The target is competence protein ComFB from Piscirickettsiaceae.

Target sequence: MAMDTVHNYYERLIFNEIKEKYGDNIDENQAADMACIALNRIAPRYIRYDIDMSFYMSTDEHWEIQKRVTKAVKKAYKKVKD

Starting nanobody, numbered sequentially along the chain: QVKLQQSGGGLVQPGGSLRLSCAASESISSALAAGWYRQAPGNQRELVATINKPGVIKYADSVKGRFTISRDNAKNTVYLQMNNLEPGDTAVYYCNLVYLNSDGVPVFYWGQGTQVTVSS

The predicted pose of the binder on its target:
């Protein structure tokens, strides 16, 4: 269904950051809590296909998005370890 | 893992030209974007030029009309042609490539850096 393609661009980036940077230090419930916290700290960008956004971004735009993700997930980690 | 090897650079007089090269160990046709950055001593690293997958190019205002980014997919190489060089262009120049990994997440690769010095 076409509606099933609608998602926030930041979801996959945040899930990957949690797994890659913090996965050894958290359980599944903490990871889910971190995802919620981090997603709520970044204004969502709703799209249907990631490639429609990522194809048109310059290197600096990709990097700025990654910096936002890194910061939001770091803050989420501190909150779940509090 | 993508490995980037830079070449070119060196010492040049004001008004001169240089061409920087950045050869990738994997196909650059699959990259989301390529870019050139520079860093002078005491300054932050700044964007010089970038080209995305469809071929849309952006330049820093300070280099517009003098520098040209290009790519050669057959040689897996990104270029920066620098004309009418000024002392203010003196910096270490870094190439950057962004690839999409198997999880759909952008991954960033950097070259080792190439010194460009413009002085008489």
């Amino acid at each position: 269904m076409a509606m099933d393609t609608v998602h926030n661009y930041y979801e996959r980036l945040i899930f990957n950051e949690i797994k890659e940077k913090y996965g050894d230090n958290i359980d599944e419930n903490q990871a889910a809590d971190m995802a919620c916290i981090a997603l709520n700290r970044i204004a969502p960008r709703y799209i249907r296909y990631d490639i429609d956004m990522s194809f048109y971004m310059s290197t600096d735009e990709h990097w700025e998005i990654q910096k936002r993700v890194t910061k939001a997930v770091k803050k989420a980690y501190k909150k779940v370890k509090d | 893992q993508v490995k980037l090897q830079q070449s070119g650079g060196g010492l040049v007089q004001p008004g001169g030209s240089l061409r920087l090269s950045c050869a990738a160990s994997e196909s650059i046709s699959s990259a989301l974007a390529a870019g050139w950055y520079r860093q002078a001593p005491g300054n932050q690293r700044e964007l010089v030029a970038t080209i995305n997958k469809p071929g849309v190019i952006k330049y820093a205002d300070s280099v517009k009309g003098r520098f040209t980014i290009s790519r050669d997919n057959a040689k897996n190489t990104v270029y920066l042609q620098m004309n009418n060089l000024e002392p203010g262009d003196t910096a270490v120049y870094y190439c950057n490539l962004v690839y999409l990994n198997s999880d759909g997440v952008p991954v960033f690769y950097w070259g080792q850096g190439t010194q460009v010095t413009v002085s008489s």

All structures and binding effects described here came from computational prediction, not from experiments.

## Design 1: A33N

Binder A33, in CDR1, rested against target S58 and T59. A33N was predicted to be severely harmful, and the starting nanobody remained the parent sequence. No reliable binding pose emerged, perhaps because asparagine was too large and polar for a space that suited a methyl group.

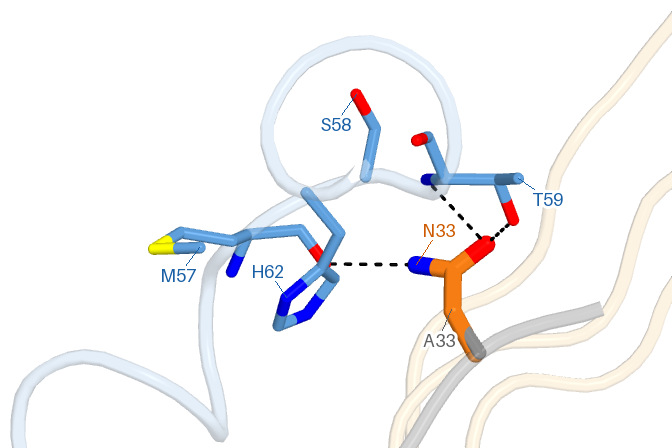
A33N beside target S58 and T59, with the old side chain gray, the new one orange and target residues blue. Here and below, any dashes link polar atoms that lie close in one sampled model; a bond that most other predictions lack is treated as absent in the text.

## Design 2: P54I

Binder P54, in CDR2, lay against target F55 and Y56. P54I was predicted to improve binding and entered the parent sequence. Isoleucine kept the Y56 contact, while neighbouring binder K53 gained a backbone-to-backbone hydrogen bond with F55. Removing the proline ring may have let the loop settle against the target while keeping a nonpolar side chain there.

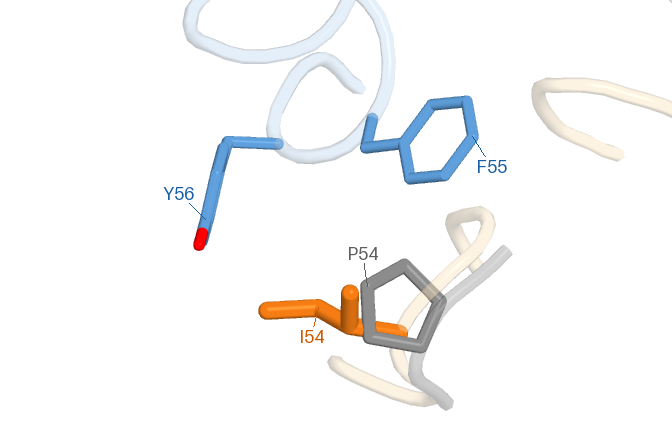
P54I with target F55 and Y56.

## Design 3: T50I+G104Y

Binder T50, in CDR2, touched target S58 and hydrogen-bonded to T59, including its backbone. G104, in CDR3, grazed target R12 and D50. T50I+G104Y underperformed badly in silico and was dropped. The complex could not be modelled with confidence. Losing the threonine hydroxyl or crowding the glycine site could each have been responsible.

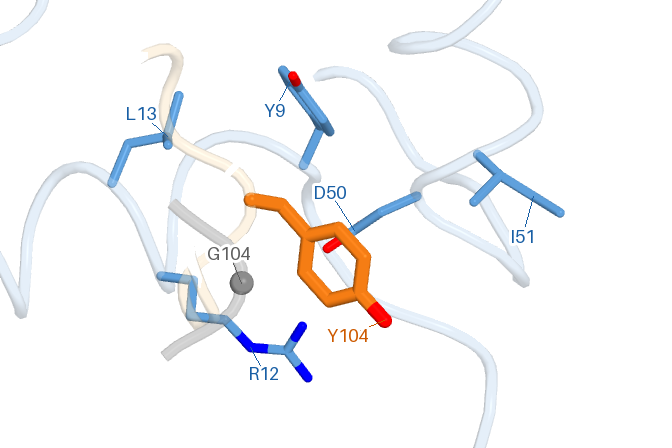
G104Y overlaid on the parent pose near target R12 and D50.

## Design 4: N52G+V105W

Binder N52, in CDR2, contacted target Y56 and hydrogen-bonded to its backbone. V105, in CDR3, sat against target helix residues R12, L13 and N16. With N52G+V105W the modelled interface deteriorated sharply, and the parent sequence stayed. There was no dependable pose. Glycine may have loosened CDR2, or tryptophan may have been too bulky against the helix.

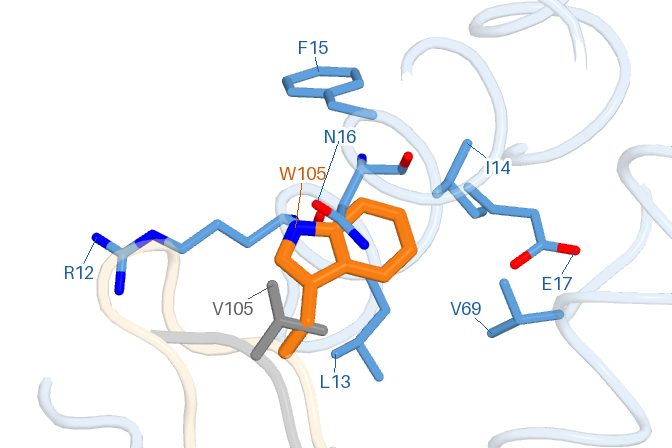
V105W overlaid on the parent pose beside target R12, L13 and N16.

## Design 5: A34M+I54K

Binder A34, in CDR1, only brushed target T59, while I54 leaned on target Y56. A34M+I54K was predicted to impair binding greatly and was discarded. No convincing pose was found. Added bulk near T59 and a charge beside the aromatic ring were both plausible causes.

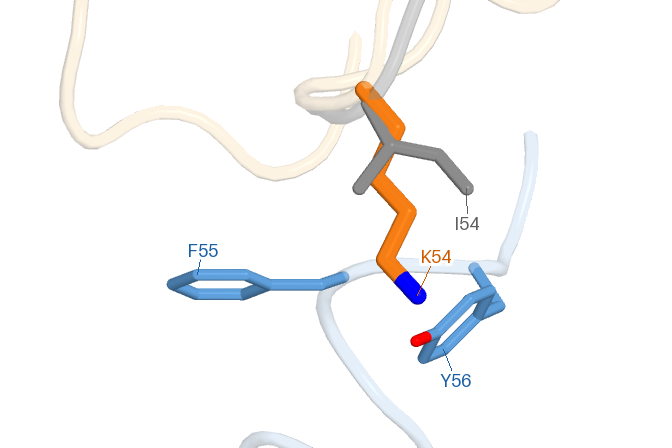
I54K overlaid on the parent pose with target F55 and Y56.

## Design 6: L32I+N52P

Binder L32, in CDR1, touched target S54, F55 and H62, and N52 had its contact and hydrogen bond with target Y56. L32I+N52P outperformed the parent sequence in silico and replaced it.

I32 contacted F55 and H62, and P52 lay on Y56 without the hydrogen bond. Binder I54 gained packing and a backbone-to-backbone hydrogen bond with F55, and binder N96 came against target T59. Proline may have stiffened CDR2 in a useful shape, although neither mutation was tried alone.

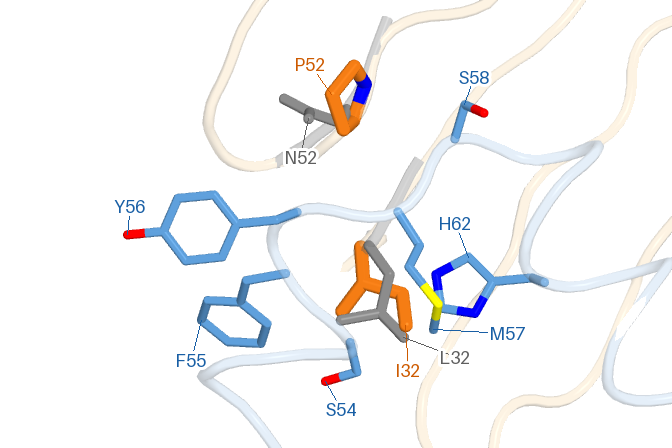
L32I+N52P with target S54, F55, Y56 and H62.

## Design 7: T50L

Binder T50 still touched target S58 and hydrogen-bonded to T59. On its own, T50L was predicted to be very harmful, so threonine stayed. The model gave no trustworthy pose. Leucine is larger and has no hydroxyl, which suggested that this site needed a small polar side chain.

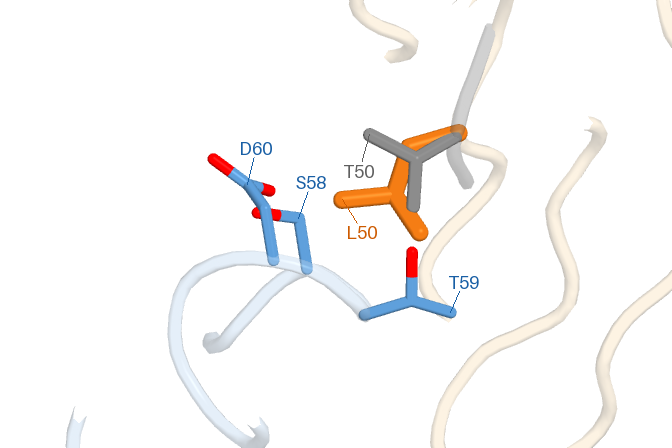
T50L overlaid on the parent pose near target S58, T59 and D60.

## Design 8: I54P+D103S

Binder I54 contacted target F55 and Y56 and shared a backbone hydrogen bond with F55. D103, in CDR3, formed a salt bridge with target K19. The modelled interface deteriorated greatly with I54P+D103S, and neither mutation was kept. The pose became uncertain. Proline lacks a backbone NH and may have undone the CDR2 fit, though a cost from D103S could not be excluded.

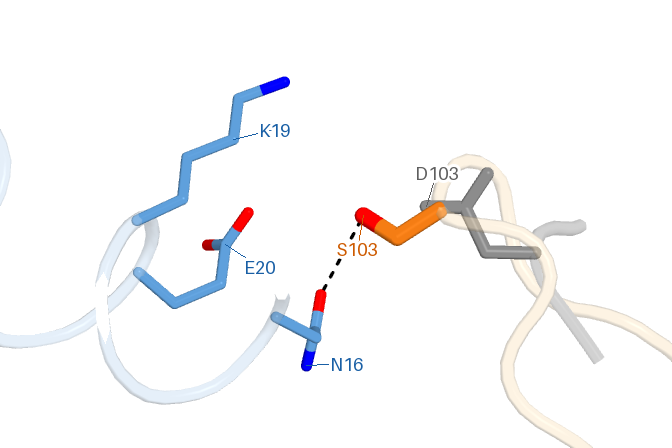
D103S near target N16, K19 and E20.

## Design 9: D103Y+F108I

Binder D103 paired with target K19, while F108, also in CDR3, lay against target H62, W63 and Q66. D103Y+F108I was predicted to be helpful, and both mutations joined the parent sequence.

Y103 only skimmed target R12 and N16, so the salt bridge was dispensable in this combination. I108 kept H62 and W63. Binder framework residues Y37 and R45 now reached W63, and binder N96 gained a hydrogen bond to target T59. The smaller residue at 108 may have let the framework approach, but its share of the gain was not isolated.

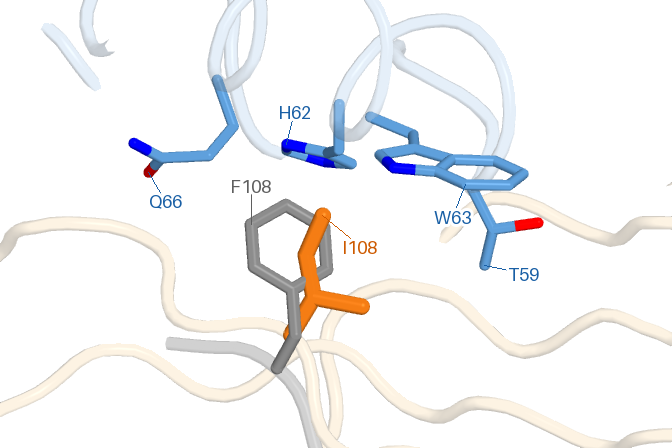
F108I with target H62, W63 and Q66.

## Design 10: N96Y

Binder N96, at the base of CDR3, touched and hydrogen-bonded to target T59. N96Y was predicted to impair binding severely and was rejected. No credible pose remained. T59 was already surrounded by binder side chains, probably leaving no room for an aromatic ring.

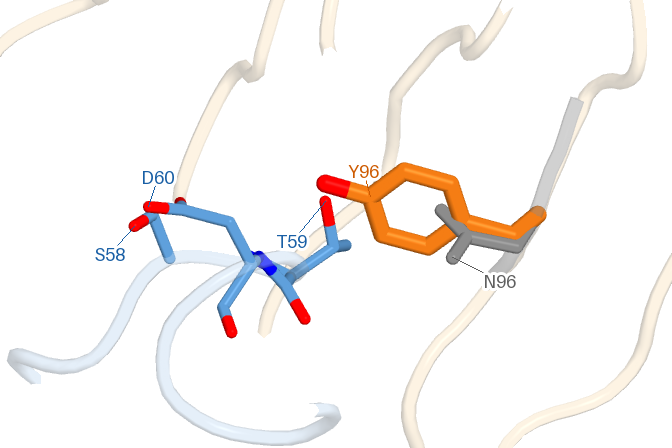
N96Y overlaid on the parent pose near target S58, T59 and D60.

## Design 11: V105T+P106E

Binder V105 rested on target R12, L13 and N16, and its neighbour P106 on target H62. V105T+P106E underperformed by a wide margin in silico and was not retained. The binder could not be placed reliably. Both mutations made nonpolar contacts more polar, and losing proline may also have relaxed CDR3.

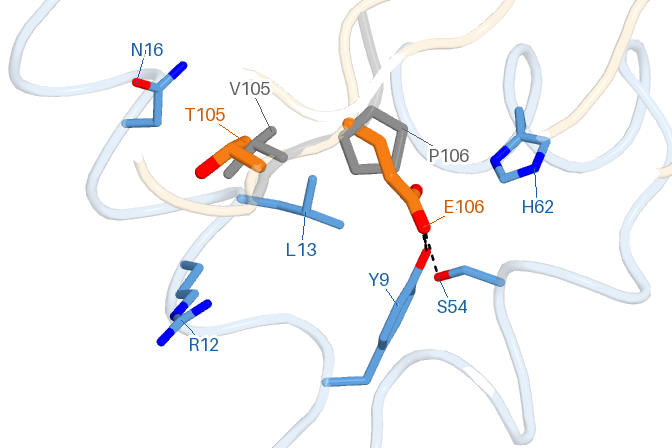
V105T+P106E with target R12, L13, N16 and H62.

## Design 12: A34V+I108V

Binder A34 had marginal contact with target T59, and I108 sat against target H62 and W63. For A34V+I108V the modelled interface deteriorated markedly, leaving the parent sequence unchanged. No pose was well supported. The contacts did not readily explain so large an effect from such modest mutations, though both designs that enlarged A34 fared poorly.

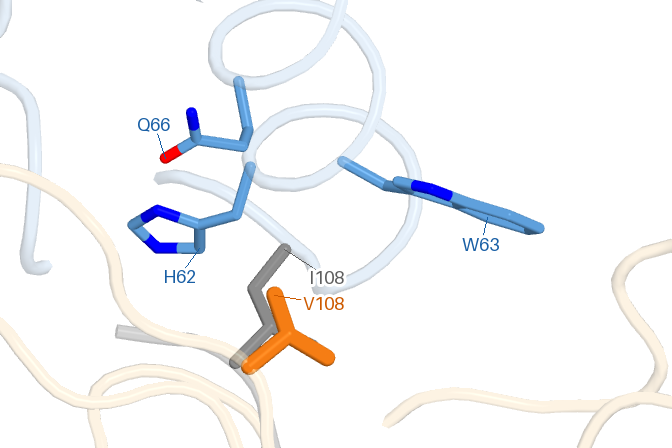
I108V overlaid on the parent pose with target H62, W63 and Q66.

## Design 13: V98F+I108R

Binder V98, in CDR3, touched target T59 and H62, next to the contact of I108 with H62 and W63. V98F+I108R was predicted to be highly harmful and was set aside. It yielded no dependable pose. Phenylalanine may have overfilled the valine site, or arginine may have disrupted the nonpolar packing against W63.

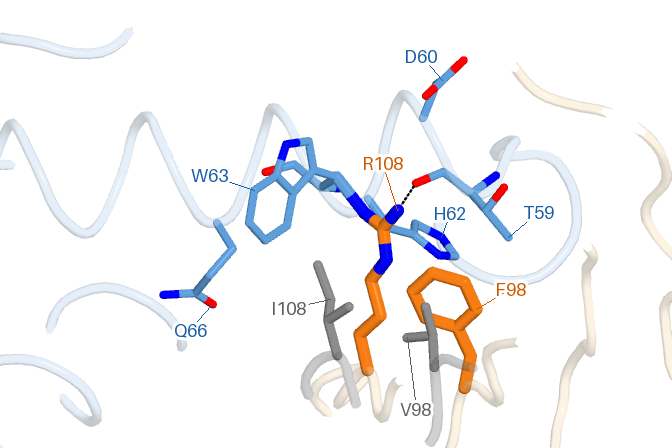
V98F+I108R with target T59, H62 and W63.

## Design 14: I32T+T50N

Binder I32 contacted target S54, F55 and H62 in the current parent sequence, and T50 met target S58 and T59. I32T+T50N underperformed heavily in silico and was not adopted.

N50 preserved the contacts and hydrogen bonds of threonine, but T32 reached only F55. Binder A33 lost target T59, binder L47 lost target D60, and binder K58 lost its hydrogen bond to target S58. Reduced nonpolar contact at 32 or a shift caused by the larger asparagine could have loosened the interface.

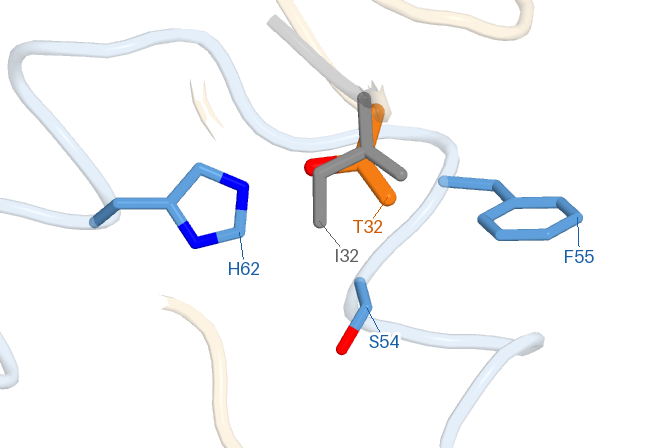
I32T with target S54, F55 and H62.

## Design 15: V98L

Binder V98 lay against target T59 and H62. V98L alone was predicted to impair binding greatly, and valine was retained. No reliable pose was obtained. Since leucine is also nonpolar, size or branching was the likely problem, consistent with the earlier design containing V98F.

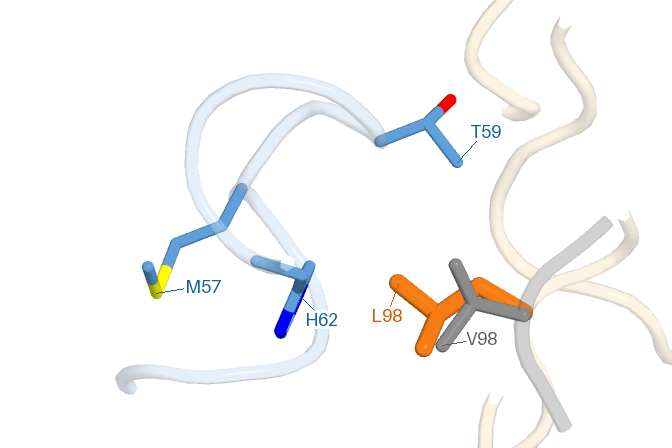
V98L near target M57, T59 and H62.

## Design 16: I54K

Binder I54 packed against target F55 and Y56, with a backbone hydrogen bond to F55. With I54K as the only mutation, the modelled interface deteriorated severely, and the parent sequence stood. The pose was again uncertain. Lysine can make the same backbone bond, so its charge and flexibility probably suited the aromatic pair poorly. This mutation may also have accounted for design 5.

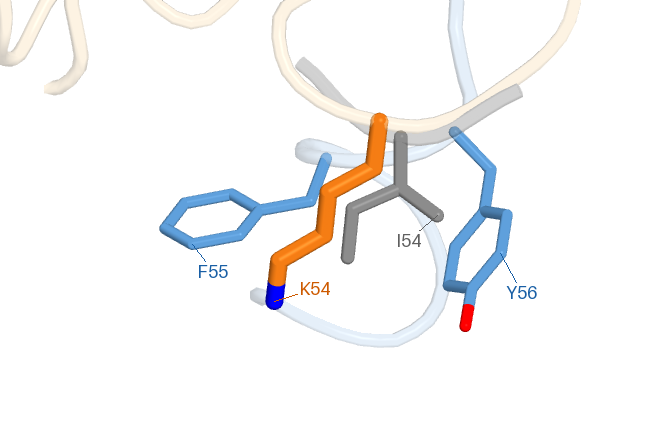
I54K overlaid on the parent pose beside target F55 and Y56.

## What the predictions favored

Design 9 was the best overall, carrying L32I+N52P+P54I+D103Y+F108I. It far outperformed the starting nanobody in silico, and its interface was modelled with confidence.

Final sequence: QVKLQQSGGGLVQPGGSLRLSCAASESISSAIAAGWYRQAPGNQRELVATIPKIGVIKYADSVKGRFTISRDNAKNTVYLQMNNLEPGDTAVYYCNLVYLNSYGVPVIYWGQGTQVTVSS

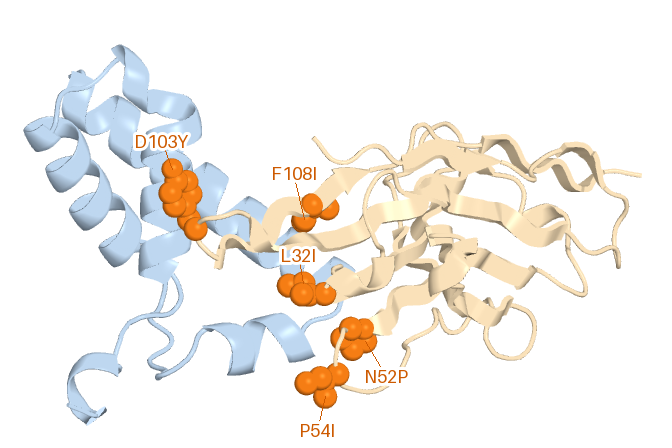
The final complex, with the target pale blue, the binder pale orange and side chains that differ from the start as orange spheres.

The predictions favored a close fit around target T59. Binder Y37, T50 and N96 supplied hydrogen bonds, while small nonpolar A33 and V98 packed alongside. Binder K58 added a hydrogen bond to target S58 and a salt bridge to D60.

Target F55 and Y56 were best served by nonpolar binder I32, P52 and I54, with backbone hydrogen bonds from positions 53 and 54. Target H62 and W63 suited the medium-sized binder I108, with P106 on H62 and framework Y37, R45 and W110 on W63. Binder V105 covered target R12, L13 and N16, and N101 hydrogen-bonded to N16. The salt bridge to target K19 was not required.

The clearest things to avoid, each predicted to be harmful alone, were larger side chains at binder 33, 50, 96 and 98, and lysine at 54. Enlarging A34 or replacing I108, V105 or P106 also looked unfavorable, but only in paired mutations.